The target is an HPr family phosphocarrier from Enterocloster: MQVVSARVTEPVGFHARPAAVAVTQAGRFKCSVELRYKDRTADMKSIIQIMKMGIPWDAQIEICCAGEDEKEAAEVIGRTMREKGLIE

The starting antibody Fv, its heavy and light chains each numbered sequentially: VH: QVQLQQPGAELVKPGASVKLSCKASGYTFTDAAIHWVKQRPGRGLEWIGRINADTDYTKYNEKFKSKATLTVDKPSSTAYMQLSSLTSEDSAVYYCARTILIGKLMFDYWGQGTTVTVSS VL: QAVVTQESALTTSPGETVTLTCRSSTGAITDDNYANWVQEKPDHLFTGLIGGTSNRVPGVPARFSGSLIGNKAALTITGAQTEDEAIYFCALFIKNLMVFGGGTKLTVL

The predicted pose of the binder on its target:
């Protein structure tokens, strides 16, 4: 299991466009991709689950990749979301 | 009805500190960030920083990082800004304003401001 | 350090349409700058009008609208009223900070 720890820098949180970017990136990989915030978890490949989490600006989150391509998934997802200004 | 309540005035001496309050009501305090803004006569607005009322995470304008300290007290739904080592440059009106942490970034409600006068 | 620039003053008349603009020293303003418009009336009365470029704060009259025009953010008042005489500030989200403009004094004659 590979884990990316990050802070949300998108001022609308993971809502609308940021949520769609997250789903698109997670969907590139075969492994499970789980988004964790406080005591809540969501499938990062499901836009409905991400939006239901209500992840706000400045939130501390974890992205957990587990499966065959977990290392590449964690590296690419983490890098891409930082480049797009969603996390740091 | 959302309200941010601030004291009207503070008179303080040079070199002292002051702790300004912003009491929130009419909403769930932890759903928002509280921002602090400085206004001097004939000058625009300066953003001092924000505090996430849920996590206590703070972000400061670099100019104010050694001057201001932002905190919250969740049980009383109150945000605070402490200004240290006061000089005449700190004489201003200071506002708190909120933004909701999810959805749209908007300064929807403002306090009426606290006038800080630094005088010997 | 980013600088946000607004017209210093504009004059309009009741019933006219007026547009205030906001420019960033860092480049073109986009939806990722979440442009805000705030009104200041006499005795330090601040009211939020617009956030996220075009989203009106609940309770704000429909004559206030926000948009992007070219490289700038814009606040348009369609059918200005005498009570709209005020100072209008824009604020932009730039590199995880909020940056305010210098304000535009709107006179309604």
């Amino acid at each position: 299991m590979q884990v990316v720890s990050a802070r949300v820098t998108e001022p609308v949180g993971f809502h609308a466009r940021p949520a769609a970017v997250a789903v698109t990136q997670a969907g590139r990989f075969k492994c499970s991709v789980e988004l964790r915030y406080k005591d809540r978890t969501a499938d990062m490949k499901s836009i409905i689950q991400i939006m239901k989490m209500g992840i706000p600006w400045d939130a501390q989150i974890e992205i957990c990749c587990a499966g065959e391509d977990e290392k590449e998934a964690a590296e690419v997802i983490g890098r891409t979301m930082r480049e797009k200004g969603l996390i740091e | 009805q959302v309200q941010l309540q601030q004291p009207g005035a503070e008179l303080v001496k040079p070199g002292a500190s002051v702790k300004l309050s912003c009491k929130a009501s009419g909403y769930t305090f932890t759903d928002a960030a509280i921002h602090w803004v400085k206004q001097r006569p004939g000058r625009g607005l300066e953003w001092i920083g924000r505090i996430n009322a849920d996590t206590d995470y703070t972000k400061y304008n670099e100019k104010f990082k050694s001057k201001a300290t932002l905190t919250v007290d969740k049980p009383s739904s109150t945000a605070y800004m402490q200004l240290s080592s006061l000089t005449s440059e700190d004489s201003a009106v200071y506002y708190c304003a909120r933004t909701i942490l999810i959805g749209k970034l908007m300064f929807d409600y403002w306090g009426q401001g606290t006038t800080v006068t630094v005088s010997s | 350090q980013a600088v946000v620039t607004q017209e210093s003053a504009l004059t309009t008349s009741p019933g006219e349409t007026v547009t205030l603009t906001c420019r960033s020293s860092t480049g073109a303003i986009t939806d990722d700058n979440y442009a805000n418009w705030v009104q200041e009336k006499p005795d330090h009365l601040f009211t939020g009008l617009i956030g996220g470029t075009s989203n009106r704060v609940p309770g704000v009259p429909a004559r206030f609208s926000g948009s992007l025009i070219g490289n700038k953010a814009a606040l348009t008042i369609t059918g200005a009223q005498t009570e709209d005489e005020a100072i209008y500030f824009c604020a932009l989200f730039i590199k995880n900070l909020m940056v305010f403009g210098g304000g535009t004094k709107l006179t309604v004659l």

Every structure and binding outcome here is a computed prediction, not a measurement.

What happens if we begin with heavy R50T + heavy L101P + light Y34F? The design is predicted to bind far worse and is dropped. Originally, heavy R50 forms a salt bridge with target D58, heavy L101 hydrogen-bonds backbone to backbone with target W57, and light Y34 hydrogen-bonds to target E10. Threonine lacks the charge, proline the backbone NH and phenylalanine the hydroxyl, but with no reliable pose we cannot apportion blame.

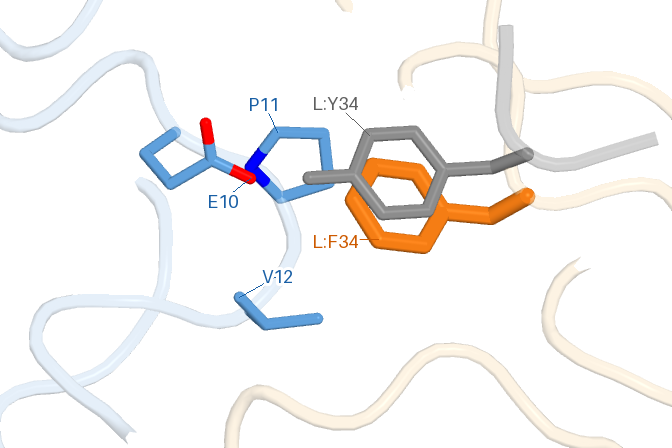
Light Y34F beside target E10, P11 and V12, with the old side chain gray, the new one orange and the target blue. Throughout, dashed lines are the polar contacts of just the one model drawn; the text follows the consensus of the predictions, so the two can differ.

How about light F93L, in CDR-L3? Predicted binding is essentially unchanged, so the starting design remains the parent. Phenylalanine rests against target P11 and W57, while leucine reaches only P11. Light N96 gains a hydrogen bond to target W57 and heavy N52 stops packing against target D58, so gains and losses may cancel.

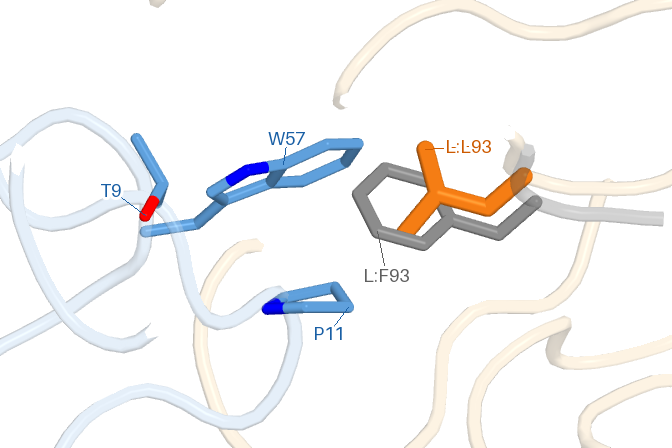
Light F93L with target T9, P11 and W57.

What does light Y34D do in CDR-L1? It is expected to reduce affinity, and we keep tyrosine. No dependable pose emerges, but aspartate would give up the ring lying against target E10, P11 and V12 and bring a negative charge near E10, a plausible double cost.

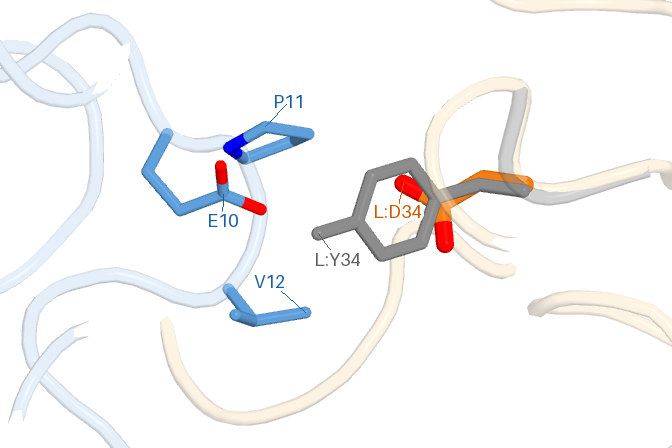
Light Y34D, laid onto the parent's pose, with target E10, P11 and V12.

Where does light N96K, in CDR-L3, take us? The modelled interaction gets stronger, and this becomes the parent. Asparagine only grazes target T9 and W57. The longer lysine packs against T9 and hydrogen-bonds to it and to the backbone of target G85, so reach probably helps. Elsewhere, heavy N52 and Y57 gain hydrogen bonds to target D58 and R7 respectively, although heavy R50 now sits near the like-charged R7.

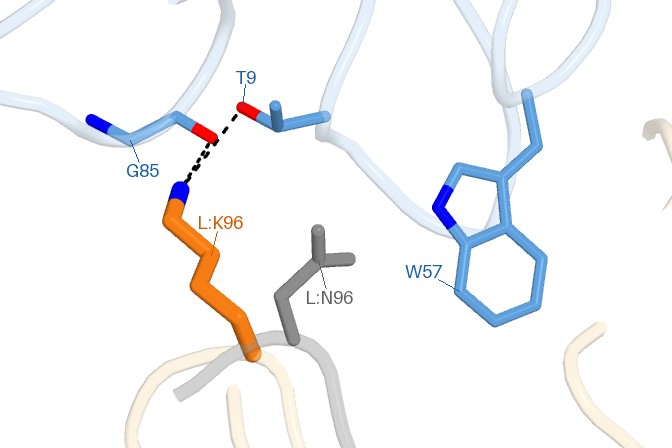
Light N96K with target T9, W57 and G85.

And heavy N52R, in CDR-H2? The predicted effect is strongly negative, so asparagine stays. Arginine still bonds to the backbone of target W57, but its bond to target D58 now goes to the backbone. The salt bridge from heavy D54 to target K38 disappears, as does the hydrogen bond from heavy Y57 to target R7. The bulkier residue seems to unsettle its neighbors.

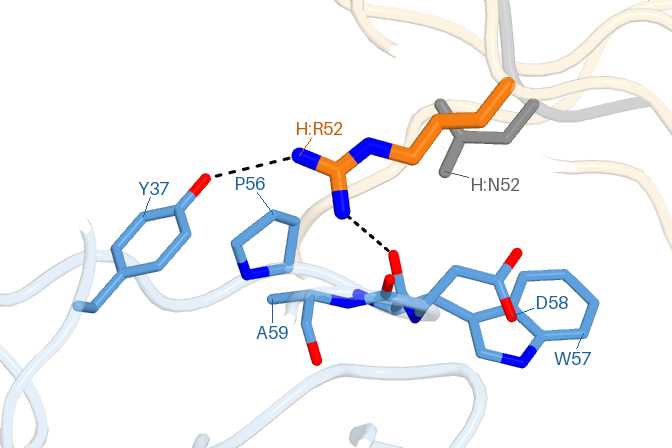
Heavy N52R with target Y37, P56, W57, D58 and A59.

What about light Y34W? It is computed to be unfavorable and is set aside. Tryptophan still lies against target P11 and V12 but loses both the packing and the hydrogen bond with E10. A new bond from light K96 to the backbone of target T9 does not compensate. Tyrosine apparently suits this site by offering ring and hydroxyl together.

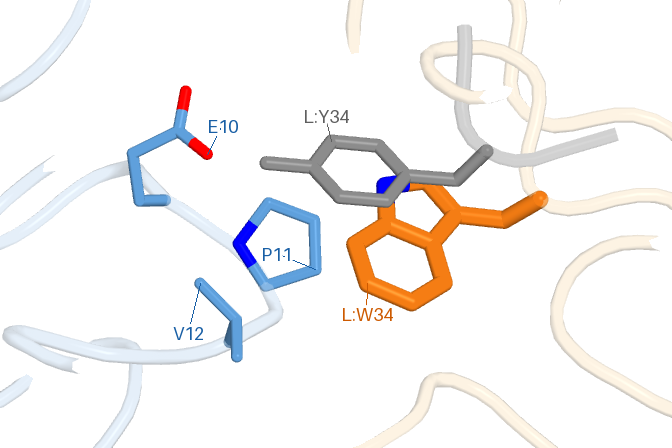
Light Y34W with target E10, P11 and V12.

Suppose we combine heavy N52D + G103D + L105Q? The modelled interaction gets much weaker, and the parent stands. In the parent, heavy N52 bonds to target W57 and D58, heavy G103 to the backbone of target V12, and heavy L105 packs against target P11 and W57. The variant has no trustworthy pose. An acid beside D58 or a polar group on the P11 and W57 surface could hurt, but this round isolates no mutation.

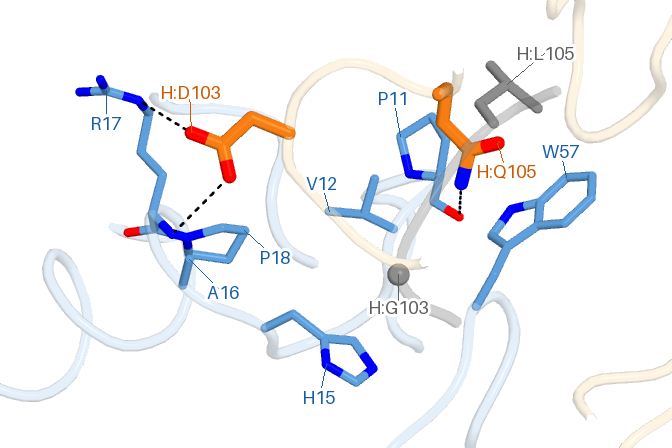
Heavy L105Q + G103D with target P11, V12, H15, R17 and W57.

What follows from light F93Y? The predicted effect is neutral, and phenylalanine is retained. Either ring contacts target P11 and W57. Meanwhile, light K96 trades its hydrogen bonds to target T9 and G85 for a salt bridge with target E88. Like leucine, tyrosine preserves the P11 contact, which may be all this position needs.

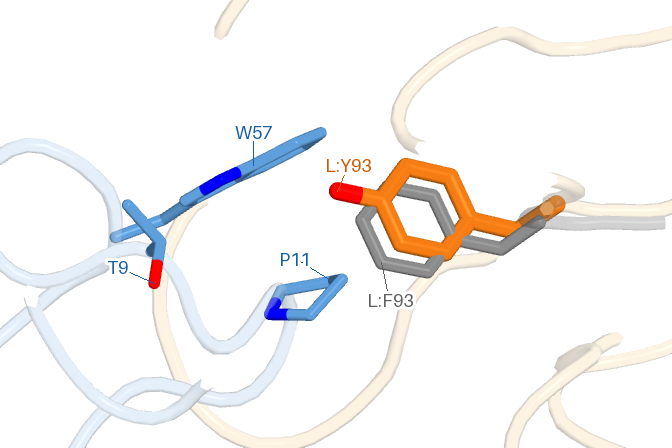
Light F93Y with target T9, P11 and W57.

How does heavy G103K fare in CDR-H3? It is expected to enhance affinity and joins the parent. The backbone hydrogen bond to target V12 survives, and the new side chain lies against target H15. Glycine has no side chain to offer, so the added packing is the likely benefit; no salt bridge appears.

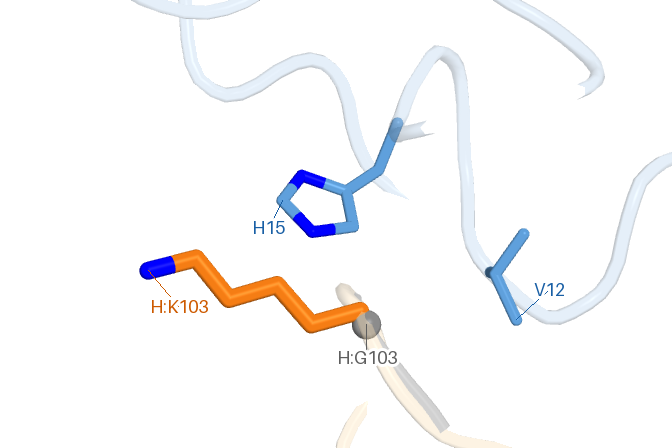
Heavy G103K with target V12 and H15.

What if we make heavy L105Y, in the same loop? It is predicted to bind much worse, and we discard it. Leucine sits against target P11 and W57, whereas tyrosine holds no lasting contact. The pose shifts: heavy M106 takes over that surface, heavy K104 meets target V12, and the hydrogen bonds from heavy N52 to target D58 and heavy Y57 to target R7 vanish. Something about tyrosine seems not to fit.

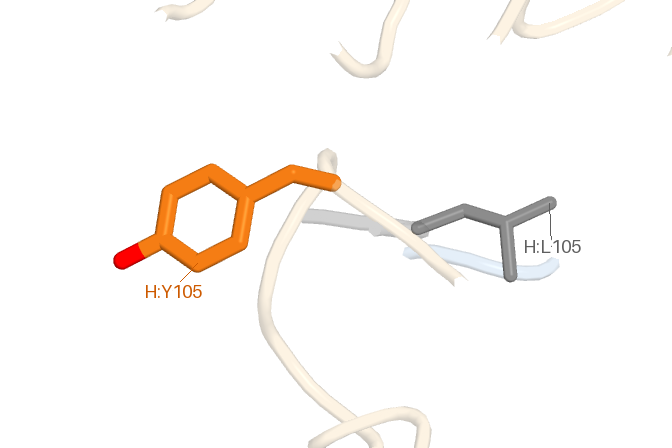
Heavy L105Y, with the old binder laid onto the new pose and no target residue near enough to draw.

Now, what of heavy I102G? It is computed to be highly unfavorable, so isoleucine stays. Isoleucine packs along target G54, I55 and P56, while glycine merely brushes the surface. Heavy L101 also loses its backbone bond to target W57, and heavy Y57 its bond to target R7. The branched side chain probably anchors CDR-H3, and glycine may loosen the loop as well.

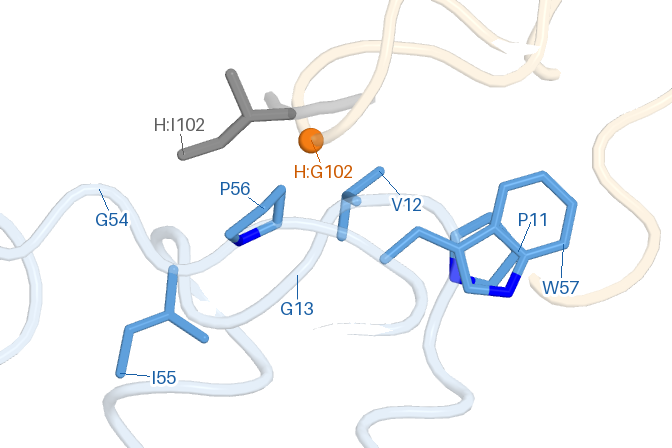
Heavy I102G with target P11, V12, G54, I55, P56 and W57.

What would you expect from heavy L105F? The predicted effect is positive, giving a new parent. Phenylalanine keeps leucine's contacts with target P11 and W57, and heavy H35 now packs against that tryptophan too. A flat, nonpolar ring plausibly fills the space better. Since tyrosine differs only by a hydroxyl, that group, rather than the ring, is the likely trouble with heavy L105Y.

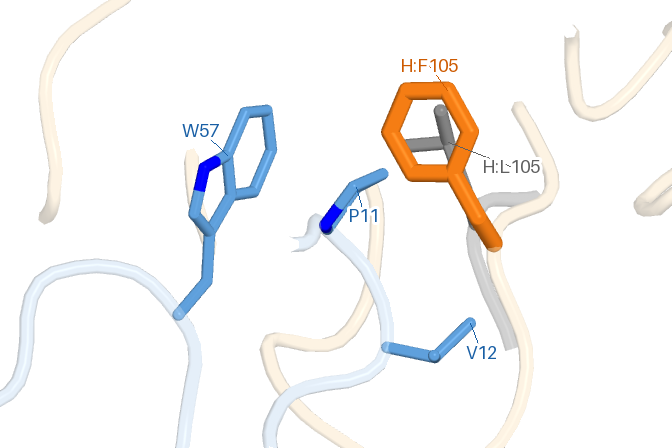
Heavy L105F with target P11, V12 and W57.

How does the interface respond to heavy Y57W, in CDR-H2? The modelled interaction gets weaker, and the mutation is dropped. Both residues lie against target R7 and D58, but only tyrosine hydrogen-bonds to R7. As at light Y34, a larger ring appears to be no substitute for a well-placed hydroxyl.

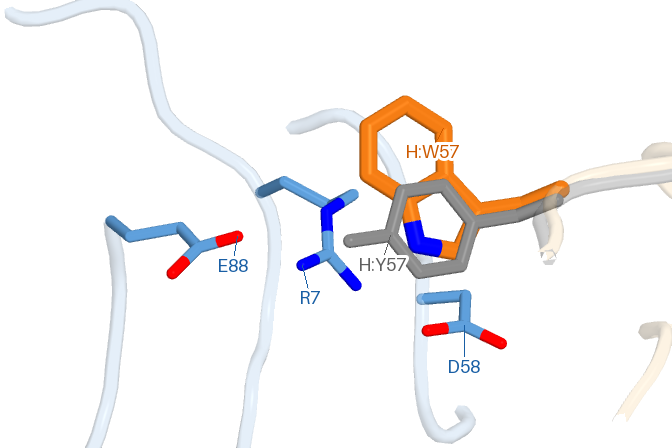
Heavy Y57W with target R7, D58 and E88.

And heavy L101T, in CDR-H3? Predicted affinity holds about level, so the parent is unchanged. Threonine, like leucine, touches target W57 and bonds to it backbone to backbone. Because that bond uses the main chain, the side chain presumably has some freedom.

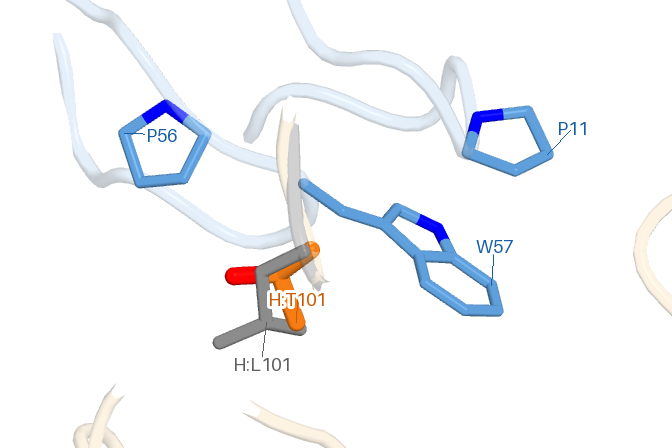
Heavy L101T with target P11, P56 and W57.

What comes of heavy I100M + heavy L101T + light M98I? The combination is predicted to bind better, and all three are carried forward. Heavy position 100 only skims target P11 before and after, heavy T101 keeps its contacts with target W57, and light position 98 stays without steady target contact. Light F93 even loses its packing against target W57. These contacts do not explain the gain. Heavy L101T alone was neutral, and the other mutations are never separated.

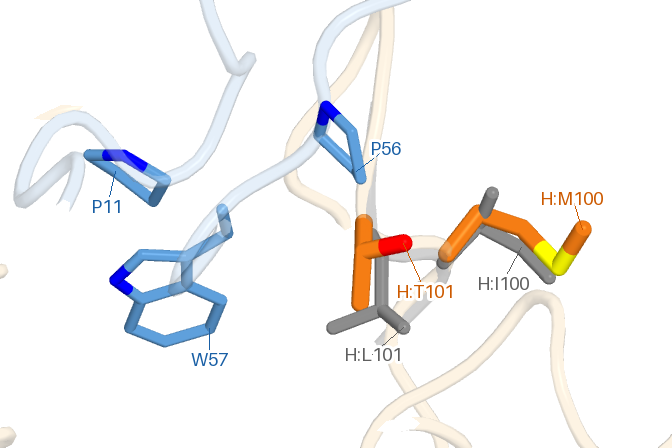
Heavy L101T + I100M with target P11, P56 and W57.

Where do we land with heavy A33Y + Y57D + I102W? This is expected to reduce affinity sharply, and the parent is kept. Heavy A33 just reaches target W57, heavy Y57 engages target R7 and D58, and heavy I102 fits against target G13, G54, I55 and P56. Large rings could crowd these sites and aspartate could repel D58, but the pose is too uncertain to single out a cause.

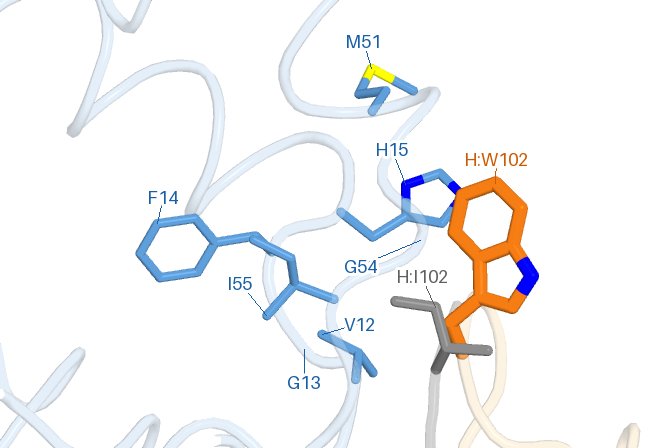
Heavy I102W with target V12, G13, F14, H15, M51, G54 and I55.

What about heavy F105D? The predicted effect is heavily negative, so phenylalanine remains. Aspartate leaves target P11 and W57 and touches only V12. Light Y34 and F93 pick up packing against target E10 and W57 respectively, without making up the difference. A small, charged group is probably a poor match for this nonpolar surface.

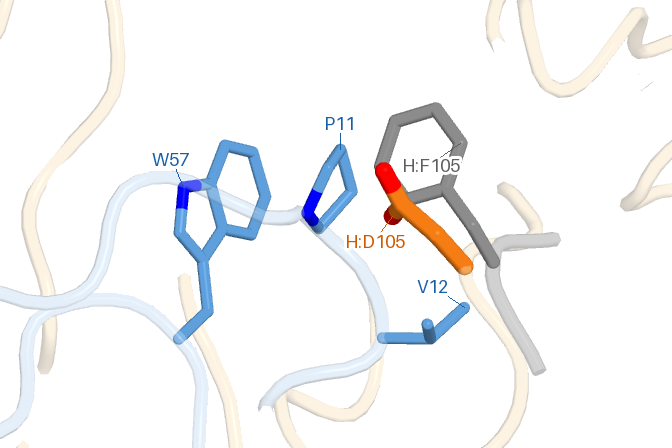
Heavy F105D with target P11, V12 and W57.

The best design carries heavy I100M + L101T + G103K + L105F and light N96K + M98I. It has a confidently modelled interface and is predicted to bind far better than the start: VH: QVQLQQPGAELVKPGASVKLSCKASGYTFTDAAIHWVKQRPGRGLEWIGRINADTDYTKYNEKFKSKATLTVDKPSSTAYMQLSSLTSEDSAVYYCARTMTIKKFMFDYWGQGTTVTVSS VL: QAVVTQESALTTSPGETVTLTCRSSTGAITDDNYANWVQEKPDHLFTGLIGGTSNRVPGVPARFSGSLIGNKAALTITGAQTEDEAIYFCALFIKKLIVFGGGTKLTVL

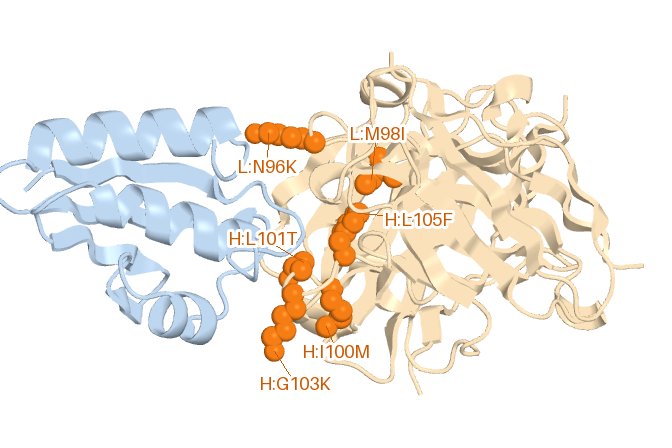
The final complex, with the target pale blue, the binder pale orange and side chains that differ from the start as orange spheres.

So what does this target want? The predictions favor a nonpolar center: phenylalanine at heavy 105 against target P11 and W57, and isoleucine at heavy 102 along target G54 to P56. Heavy 101 and 103 supply backbone bonds to target W57 and V12, and lysine at heavy 103 adds packing against target H15. Light 93 tolerates leucine or an aromatic ring against target P11.

Around that center, they favor precise polar partners: tyrosines at light 34 and heavy 57 for target E10 and R7, a compact asparagine at heavy 52 for target W57 and D58, and lysine at light 96 for target T9 and E88. The final model also retains salt bridges from heavy R50, heavy D54 and light D32 to target D58, K38 and R17, though none is tested alone. The predictions argue against a hydroxyl or acid at heavy 105, glycine at heavy 102, arginine at heavy 52, an acid at light 34, and tryptophan in place of either hydrogen-bonding tyrosine.